Q: A tyrosine stands out from a helix of the target, the glycerol-3-phosphate responsive antiterminator from Peptostreptococcus. The binder is a helical miniprotein of 63 residues.

Target sequence: MISARKLKEKFEDNPMVVAVTNEATLGFALNSTNEIVFLLSGTISDLRVTVNKLLDKGKLVFVHIDMISGMSSSPAVVEYIGDIFDKKIGIITTKPALVKKAISENIRVIHRAFMVDSKSKNIFLDNITQNFTPDAVEIMPAMVHSVIREVRDKLPKMTIIAGGLVTDKKEIYEIINSGADAISTSSVKLLQD

Starting binder: MEELIREARRSPSPWVRWFVRSALEAIAEDRRDGDNPDELRFYERALRGYLRRWRERRARRAR

Predicted complex (target, then binder):
């Protein structure tokens, strides 16, 4: 299992993360030089095959367990994922209980949060400053620069990934300069940049 | 700042090299055209901010 320190360095050195949302983006991830992959789709029946293909290509893989069809929201899913992959992959989840479970099981975890209003922002900030410390956070959508900046100010060492709605190069500069370490995108055009 | 740019252009990371090169090209293009001073200041600020954080990353890893 990759260390938390090494994980932060991986994101800093590999800031363009492939978000796999369908077969086309999976094909891109398998054949690209991008080292880090977020698996955001699939079912429990194809998960092992898909993850093993990515691992065989040397990818650092995180699975968004909330989005895998057929998986429950129980903390037991975290144990299951850790067991079947020998903790060689990390997980992504929006759910604080699953973040806490992953930390307790020594599984790398990214806490994903949607910034839909000031309440969701405040809950998110309270959690990551007072309740748990995930290995990284993913802030959605990527263009909420003020939230990225606030997380960076409050948690200087936190790995920050910005995701969603990134459409051009200027946005990449804005996101990175707000304090993000990496960007997750399913846009093959931006990833080929 | 110019020394830091030179170091970053020689970085083993293709993303560091890409970011610096892309920003410098945008700055040079805007200077030649002279028609968008707010855009020029954007890329100059972007490059400076990025290089400061890149320097901080390197210092942290050296400790």
């Amino acid at each position: 299992m990759i260390s938390a320190r090494k994980l932060k360095e991986k994101f800093e050195d590999n800031p363009m993360v492939v978000a796999v949302t369908n077969e086309a983006t999976l094909g891109f991830a398998l054949n690209s030089t991008n080292e880090i992959v977020f698996l955001l789709s699939g079912t429990i029946s194809d998960l092992r095959v898909t993850v093993n293909k990515l691992l065989d290509k040397g990818k650092l893989v995180f699975v968004h367990i909330d989005m895998i069809s057929g998986m429950s929201s129980s903390p037991a899913v975290v144990e299951y994922i850790g067991d079947i992959f020998d903790k060689k992959i990390g997980i992504i989840t929006t759910k604080p209980a699953l973040v806490k479970k992953a930390i307790s099981e020594n599984i790398r975890v990214i806490h994903r949060a949607f910034m839909v209003d000031s309440k969701s922002k405040n809950i998110f900030l309270d959690n990551i400053t007072q309740n748990f410390t995930p290995d990284a956070v993913e802030i959605m959508p990527a263009m909420v620069h003020s939230v990225i900046r606030e997380v960076r100010d409050k948690l200087p060492k936190m790995t920050i990934i910005a995701g969603g709605l990134v459409t051009d190069k200027k946005e990449i500069y804005e996101i990175i300069n707000s304090g993000a370490d990496a960007i997750s995108t399913s846009s093959v055009k931006l990833l080929q940049d | 700042m110019e020394e830091l740019i030179r170091e970053a252009r020689r970085s083993p990371s293709p993303w560091v090299r890409w970011f610096v090169r892309s920003a410098l090209e945008a700055i040079a293009e805007d200077r030649r055209d002279g028609d968008n001073p707010d855009e020029l200041r954007f890329y100059e600020r972007a490059l400076r901010g990025y290089l400061r954080r890149w320097r901080e990353r390197r210092a942290r890893r050296a400790r």

How do they meet?

A: The binder's Trp18 and Phe19, on helix 2, and Phe42 and Tyr43, on helix 3, surround that tyrosine, the target's Tyr173. Arginines further along helix 3 reach the target's Glu9, Glu12 and Asp13. All structures and binding effects here are computed, and none has been tested experimentally.

Q: If you try Tyr43Glu, Arg45Ile and Arg57Ile in the binder, what outcome would you anticipate?

A: A predicted decline, with no reliable placement on the target. Tyr43 originally rests against the target's Tyr173 and Arg57 against Glu12, while Arg45 only grazes Asn177. Losing an aromatic partner and a positive charge near an acid could both hurt. The starting binder remains the working design.

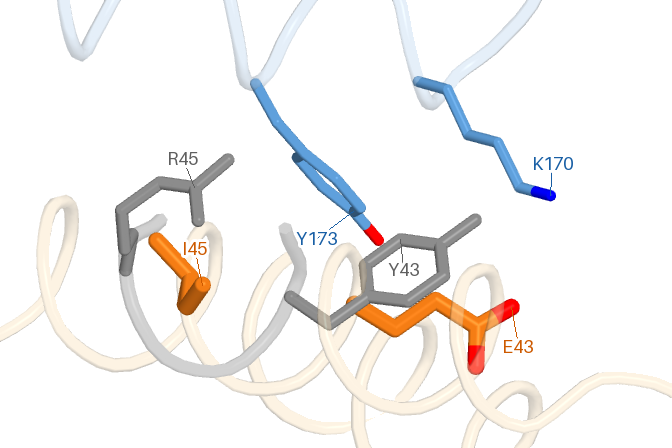
Tyr43Glu and Arg45Ile near the target's Lys170 and Tyr173, with old side chains gray, new ones orange and target residues blue. Each close-up shows one of several predicted models, with close polar atoms joined by dashes; the description keeps to bonds found in a majority of the models.

Q: Is binding lower or higher after Arg45Glu, Ala46Val and Gly49Asn?

A: Much higher, by prediction. Ala46 has a backbone hydrogen bond to the target's Asn177, whereas the branched Val46 packs against both Asn177 and Tyr173. Asn49 hydrogen bonds to Asn177, which glycine hardly reaches, and position 45 stays marginal. The binder's Phe19 and Ala23 also gain contacts, although Trp18 loses some. A snugger fit is plausible, but no substitution can take sole credit. All three enter the working design.

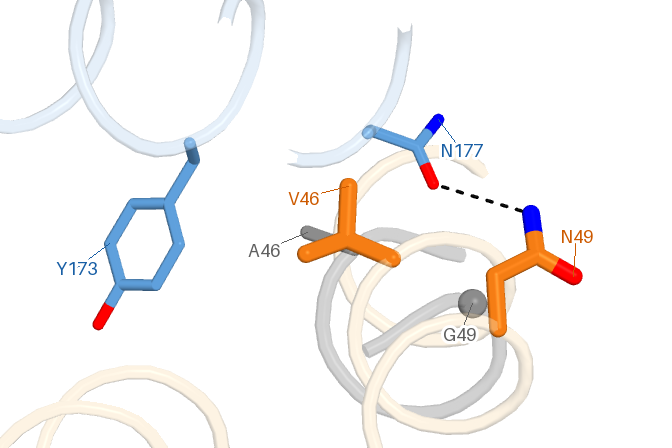
Ala46Val and Gly49Asn beside the target's Tyr173 and Asn177.

Q: I only have budget for variants that improve binding. Does Ser22Asn with Arg61Met qualify?

A: It doesn't; predicted binding goes down. Asn22 makes a hydrogen bond to the target's Lys169, which serine only brushes. But neutral Met61 cannot keep the arginine's salt bridges to Glu12 and Asp13, and that probably outweighs the gain, even with the binder's Arg57 now pairing with Asp13.

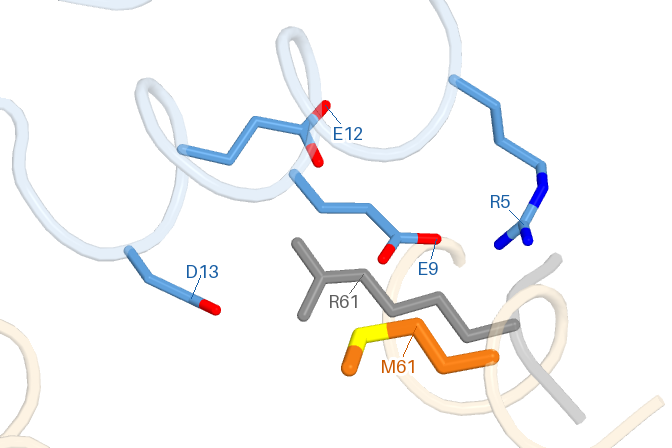
Arg61Met with the target's Arg5, Glu9, Glu12 and Asp13.

Q: What would you anticipate from Trp15Asn and Phe19Leu?

A: A steep predicted decline, and no dependable bound structure. In the working design, Trp15 covers the target's Pro15, Met16, Ile172 and Ile176, and Phe19 lies against Tyr173 and Ile176. A small polar amide and a leucine probably cover this greasy surface less well than the rings.

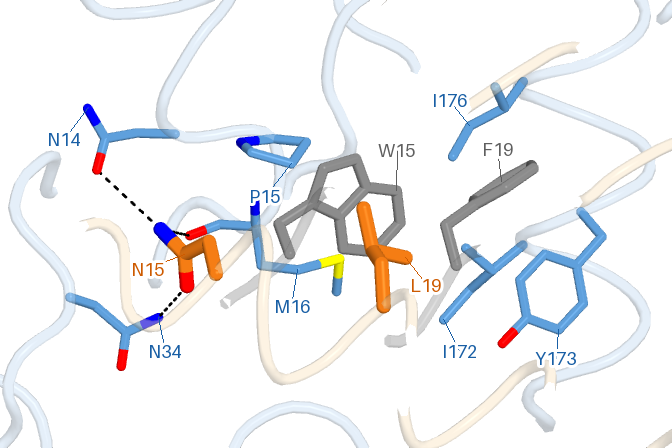
Trp15Asn and Phe19Leu among the target's Pro15, Met16, Ile172, Tyr173 and Ile176.

Q: Is binding lower or higher after Tyr43Trp alone?

A: Lower, in the prediction. Tryptophan keeps the contact with the target's Tyr173 and adds Lys170. However, the binder's Ala23 and Phe42 lose touch with Tyr173, even as Trp18 regains it. The larger ring seems to disturb its neighbors' fit.

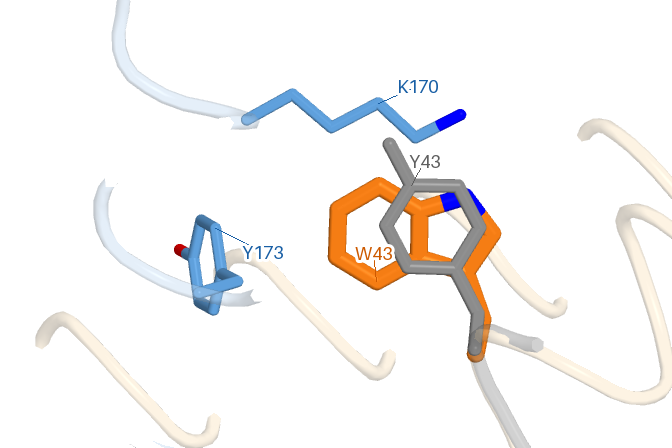
Tyr43Trp beside the target's Lys170 and Tyr173.

Q: Does the combination of Pro37Leu, Tyr43Trp and Ala59Arg earn a place in my budget?

A: It doesn't; predicted binding drops sharply, and the binder's placement becomes uncertain. Tyr43Trp is already unfavorable alone. Neither Pro37 nor Ala59 steadily touches the target, so contacts don't explain the further fall.

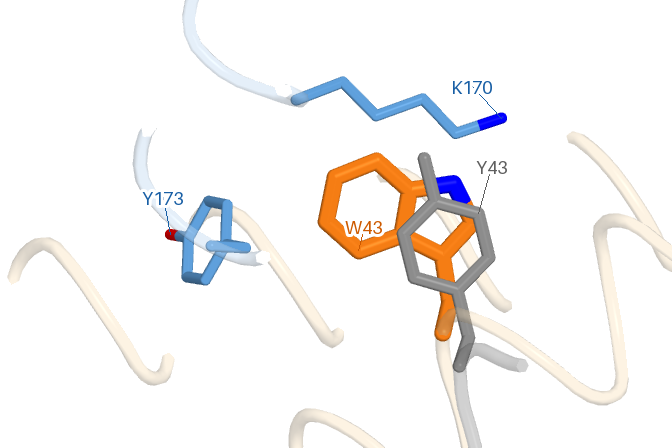
Tyr43Trp with the target's Lys170 and Tyr173.

Q: What outcome would you expect from Asn49Asp and Arg57Leu?

A: A large predicted decline, without a trustworthy complex. Asn49 hydrogen bonds to the target's Asn177, and aspartate, unlike asparagine, has no side-chain donor. Leucine removes Arg57's positive charge from beside Glu12. Either could be responsible.

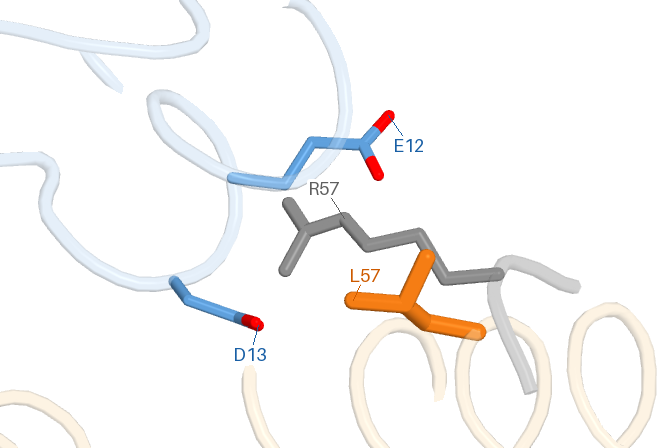
Arg57Leu near the target's Glu12 and Asp13.

Q: Is binding lower or higher after Ser22Lys and Glu45Asp?

A: Far lower, as modeled, with no settled binding position. Ser22 sits just at the edge of the target's Lys169 and Tyr173, where a long, positive lysine might meet crowding and repulsion. Glu45 only skims Asn177, though aspartate is generally less comfortable in a helix.

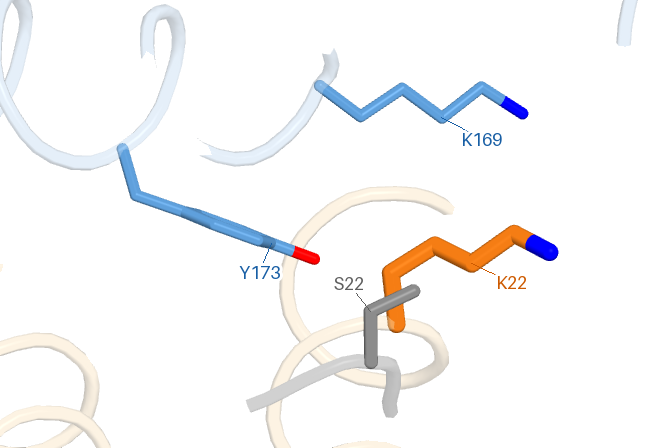
Ser22Lys near the target's Lys169 and Tyr173.

Q: Would Glu25Ala, Asn36Asp and Tyr43Trp together qualify for my budget?

A: They wouldn't; predicted binding falls. Positions 25 and 36 make no lasting target contact before or after. Trp43 again adds the target's Lys170 while the binder's Ala23 and Phe42 lose Tyr173. New contacts to Tyr173 from Trp18 and Ser22 apparently don't compensate.

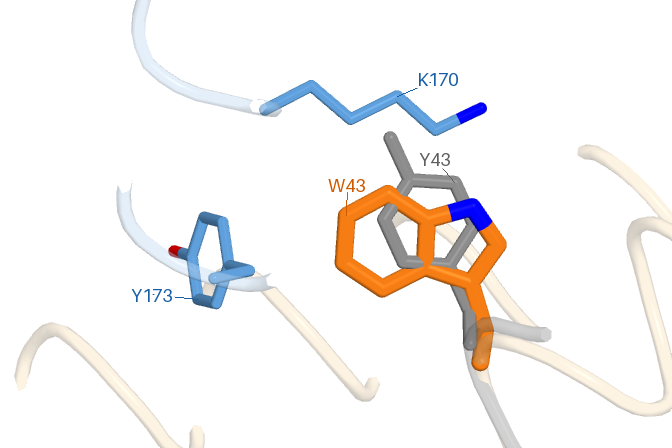
Tyr43Trp next to the target's Lys170 and Tyr173.

Q: If you try Trp15Phe and Arg63Gln, what would you anticipate?

A: A predicted improvement. Phenylalanine retains the target's Pro15, Met16 and Ile172 but gives up Ile176, and the binder's Ala23 loses its packing on Tyr173. Position 63 stays off the interface. The smaller ring may sit more comfortably, though the contacts don't account for the gain. Both substitutions join the working design.

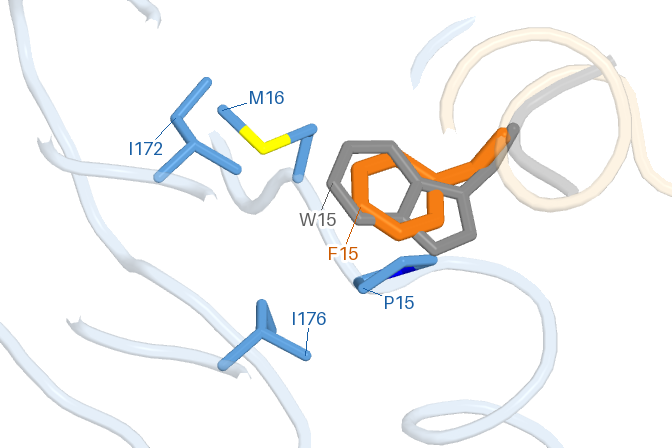
Trp15Phe with the target's Pro15, Met16, Ile172 and Ile176.

Q: Is binding lower or higher after Trp54Phe?

A: It is predicted to be higher. Neither ring has a steady target contact, so the effect is presumably indirect, perhaps through the binder's own packing. Its Ser13 now meets the target's Asp13, while Ala23 loses a backbone hydrogen bond to Tyr173 and Arg60 comes near the similarly charged Lys8. The working design takes Phe54.

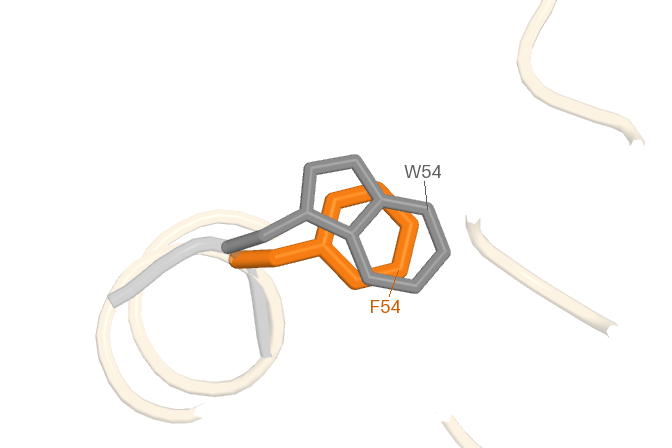
Trp54Phe, with no target residue close enough to be drawn.

Q: Does Ser22Gly qualify for my budget?

A: It qualifies; predicted binding goes up. By now Ser22 hydrogen bonds to the target's Tyr173, and glycine surrenders that bond, only grazing Tyr173 and Lys169. In exchange, the binder's Phe19 and Ala23 gain backbone hydrogen bonds to Tyr173. Removing the side chain may let the tyrosine nestle against helix 2. Gly22 stays in the working design.

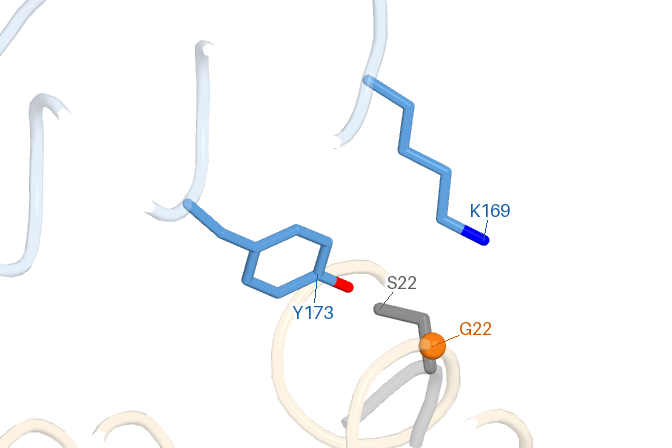
Ser22Gly beside the target's Lys169 and Tyr173.

Q: What would you anticipate from Phe19Tyr, Arg53Asn and Arg57Tyr?

A: A predicted decline. Tyr19 keeps the ring's contacts and adds a hydrogen bond to the backbone of the target's Tyr173. But Arg53, despite lying near the target's Arg152, bonds to the backbone of Ile176 and Ala180, packs against Gly179 and pairs with Asp181; the shorter asparagine loses all of this. Tyr57 keeps Glu12 but trades a salt bridge with Asp181 for a hydrogen bond to Asp13. The missing arginines are the likeliest cost.

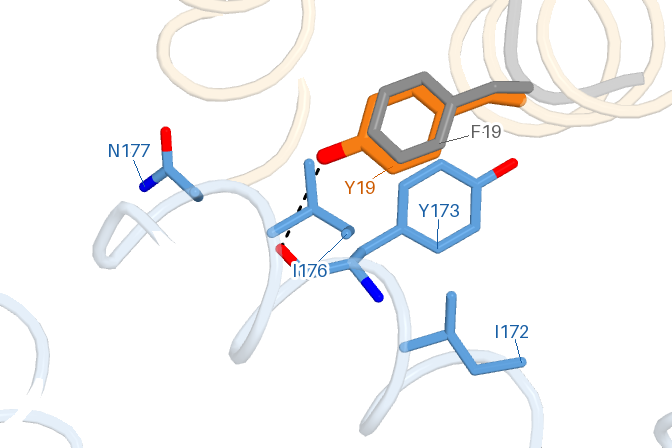
Phe19Tyr among the target's Ile172, Tyr173, Ile176 and Asn177.

Q: Is binding lower or higher after Arg60Pro?

A: Much lower, according to the prediction. Arg60 lies against the target's Lys8 and forms a salt bridge with Glu12; proline does neither. The binder's Arg61 also loses Glu9 and Glu12. Proline cannot donate a backbone hydrogen bond, so it probably disrupts the end of helix 3 as well as removing a charge.

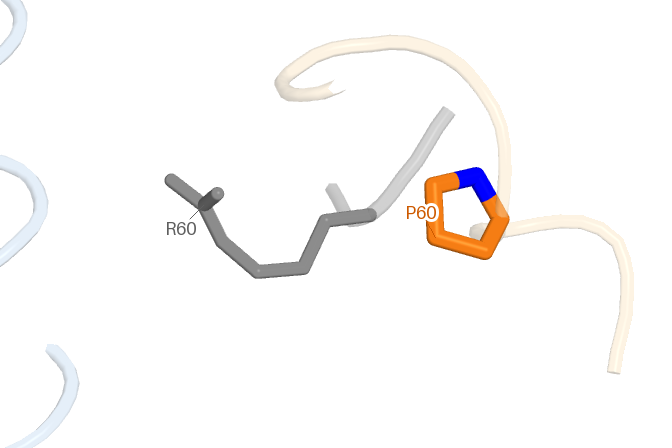
Arg60Pro, with the old binder laid onto the new pose and no target residue close enough to be drawn.

Q: Do Phe19Tyr, Ala23Lys and Val46Ala together merit my budget?

A: They don't; predicted binding falls steeply. Tyr19 and Lys23 pack against the target's Tyr173, but both positions lose their backbone hydrogen bonds to it. Ala46 keeps Asn177 without reaching Tyr173 as valine does, and the binder's Phe42 loses Lys170 and Tyr173. Although Trp18 gains a backbone bond, the enclosure around the tyrosine appears to loosen.

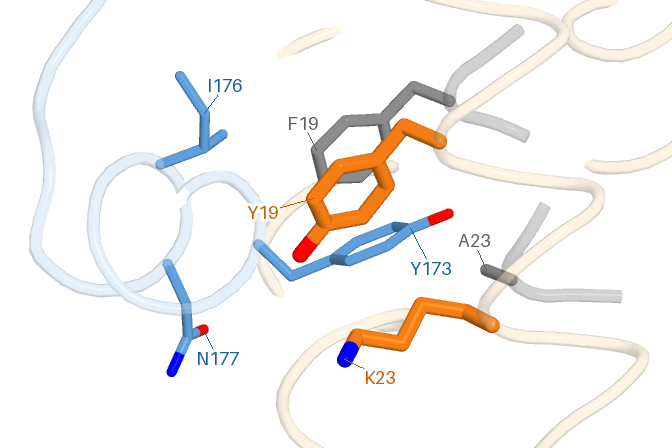
Phe19Tyr and Ala23Lys near the target's Tyr173, Ile176 and Asn177.

Q: And what would you expect from Phe15Trp, Phe19Tyr and Glu39Asp?

A: A decline in predicted binding. Trp15 keeps the target's Pro15 and Met16 but loses Ile172, while Tyr19 matches phenylalanine's contacts. Asp39 forms a salt bridge with Lys170, which glutamate scarcely reaches, and the binder's Arg57 gains one with Glu12. Poorer hydrophobic fit may outweigh those charge pairs, but the cause isn't isolated.

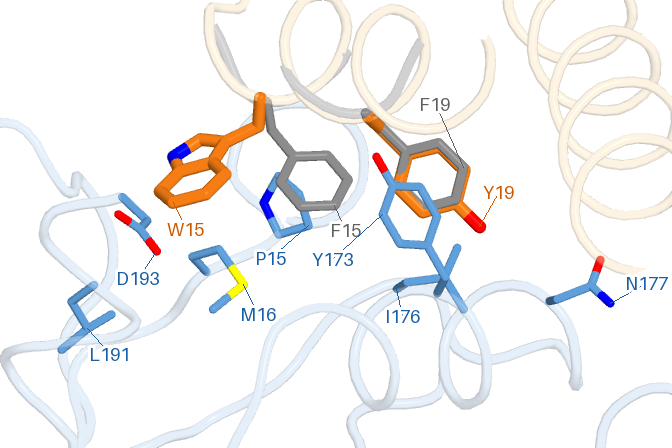
Phe15Trp and Phe19Tyr with the target's Pro15, Met16, Tyr173, Ile176 and Asn177.

Q: Which design is best overall?

A: The working design reached with Ser22Gly, which also carries Trp15Phe, Arg45Glu, Ala46Val, Gly49Asn, Trp54Phe and Arg63Gln. Its predicted binding is far better than the starting binder's, and its interface is modeled with confidence.

Final binder: MEELIREARRSPSPFVRWFVRGALEAIAEDRRDGDNPDELRFYEEVLRNYLRRFRERRARRAQ

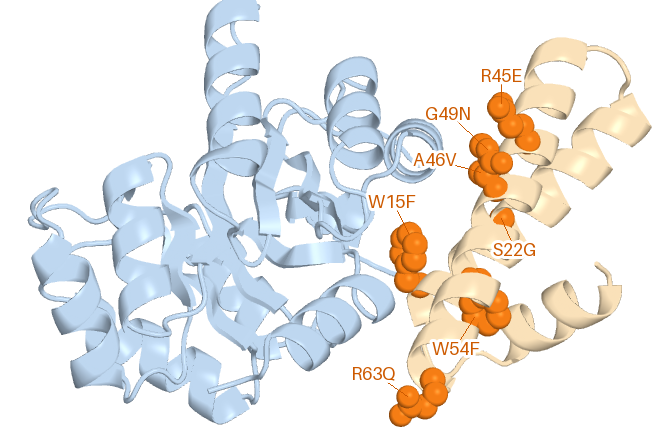
The final complex, with the target pale blue, the binder pale orange and side chains that differ from the start as orange spheres.

Q: What does this target want from a binder?

A: The predictions favor a close enclosure for the target's Tyr173: aromatic rings at binder positions 18, 19, 42 and 43, valine at 46, and small residues at 22 and 23 that leave the backbone accessible. They favor Phe15 over the target's Pro15, Met16 and Ile172, Tyr50 against Ile176, and Asn49 as a hydrogen-bond partner for Asn177. Arginines at 53, 57, 60 and 61 suit the acidic stretch formed by the target's Glu9, Glu12, Asp13 and Asp181. Away from the interface, phenylalanine is preferred to tryptophan at 54.

Single substitutions argue against tryptophan at 43 and proline at 60. Less certainly, since the evidence comes from combinations, the predictions disfavor lysine at 22 or 23, a small polar residue at 15, replacing Phe19, and neutralizing those arginines.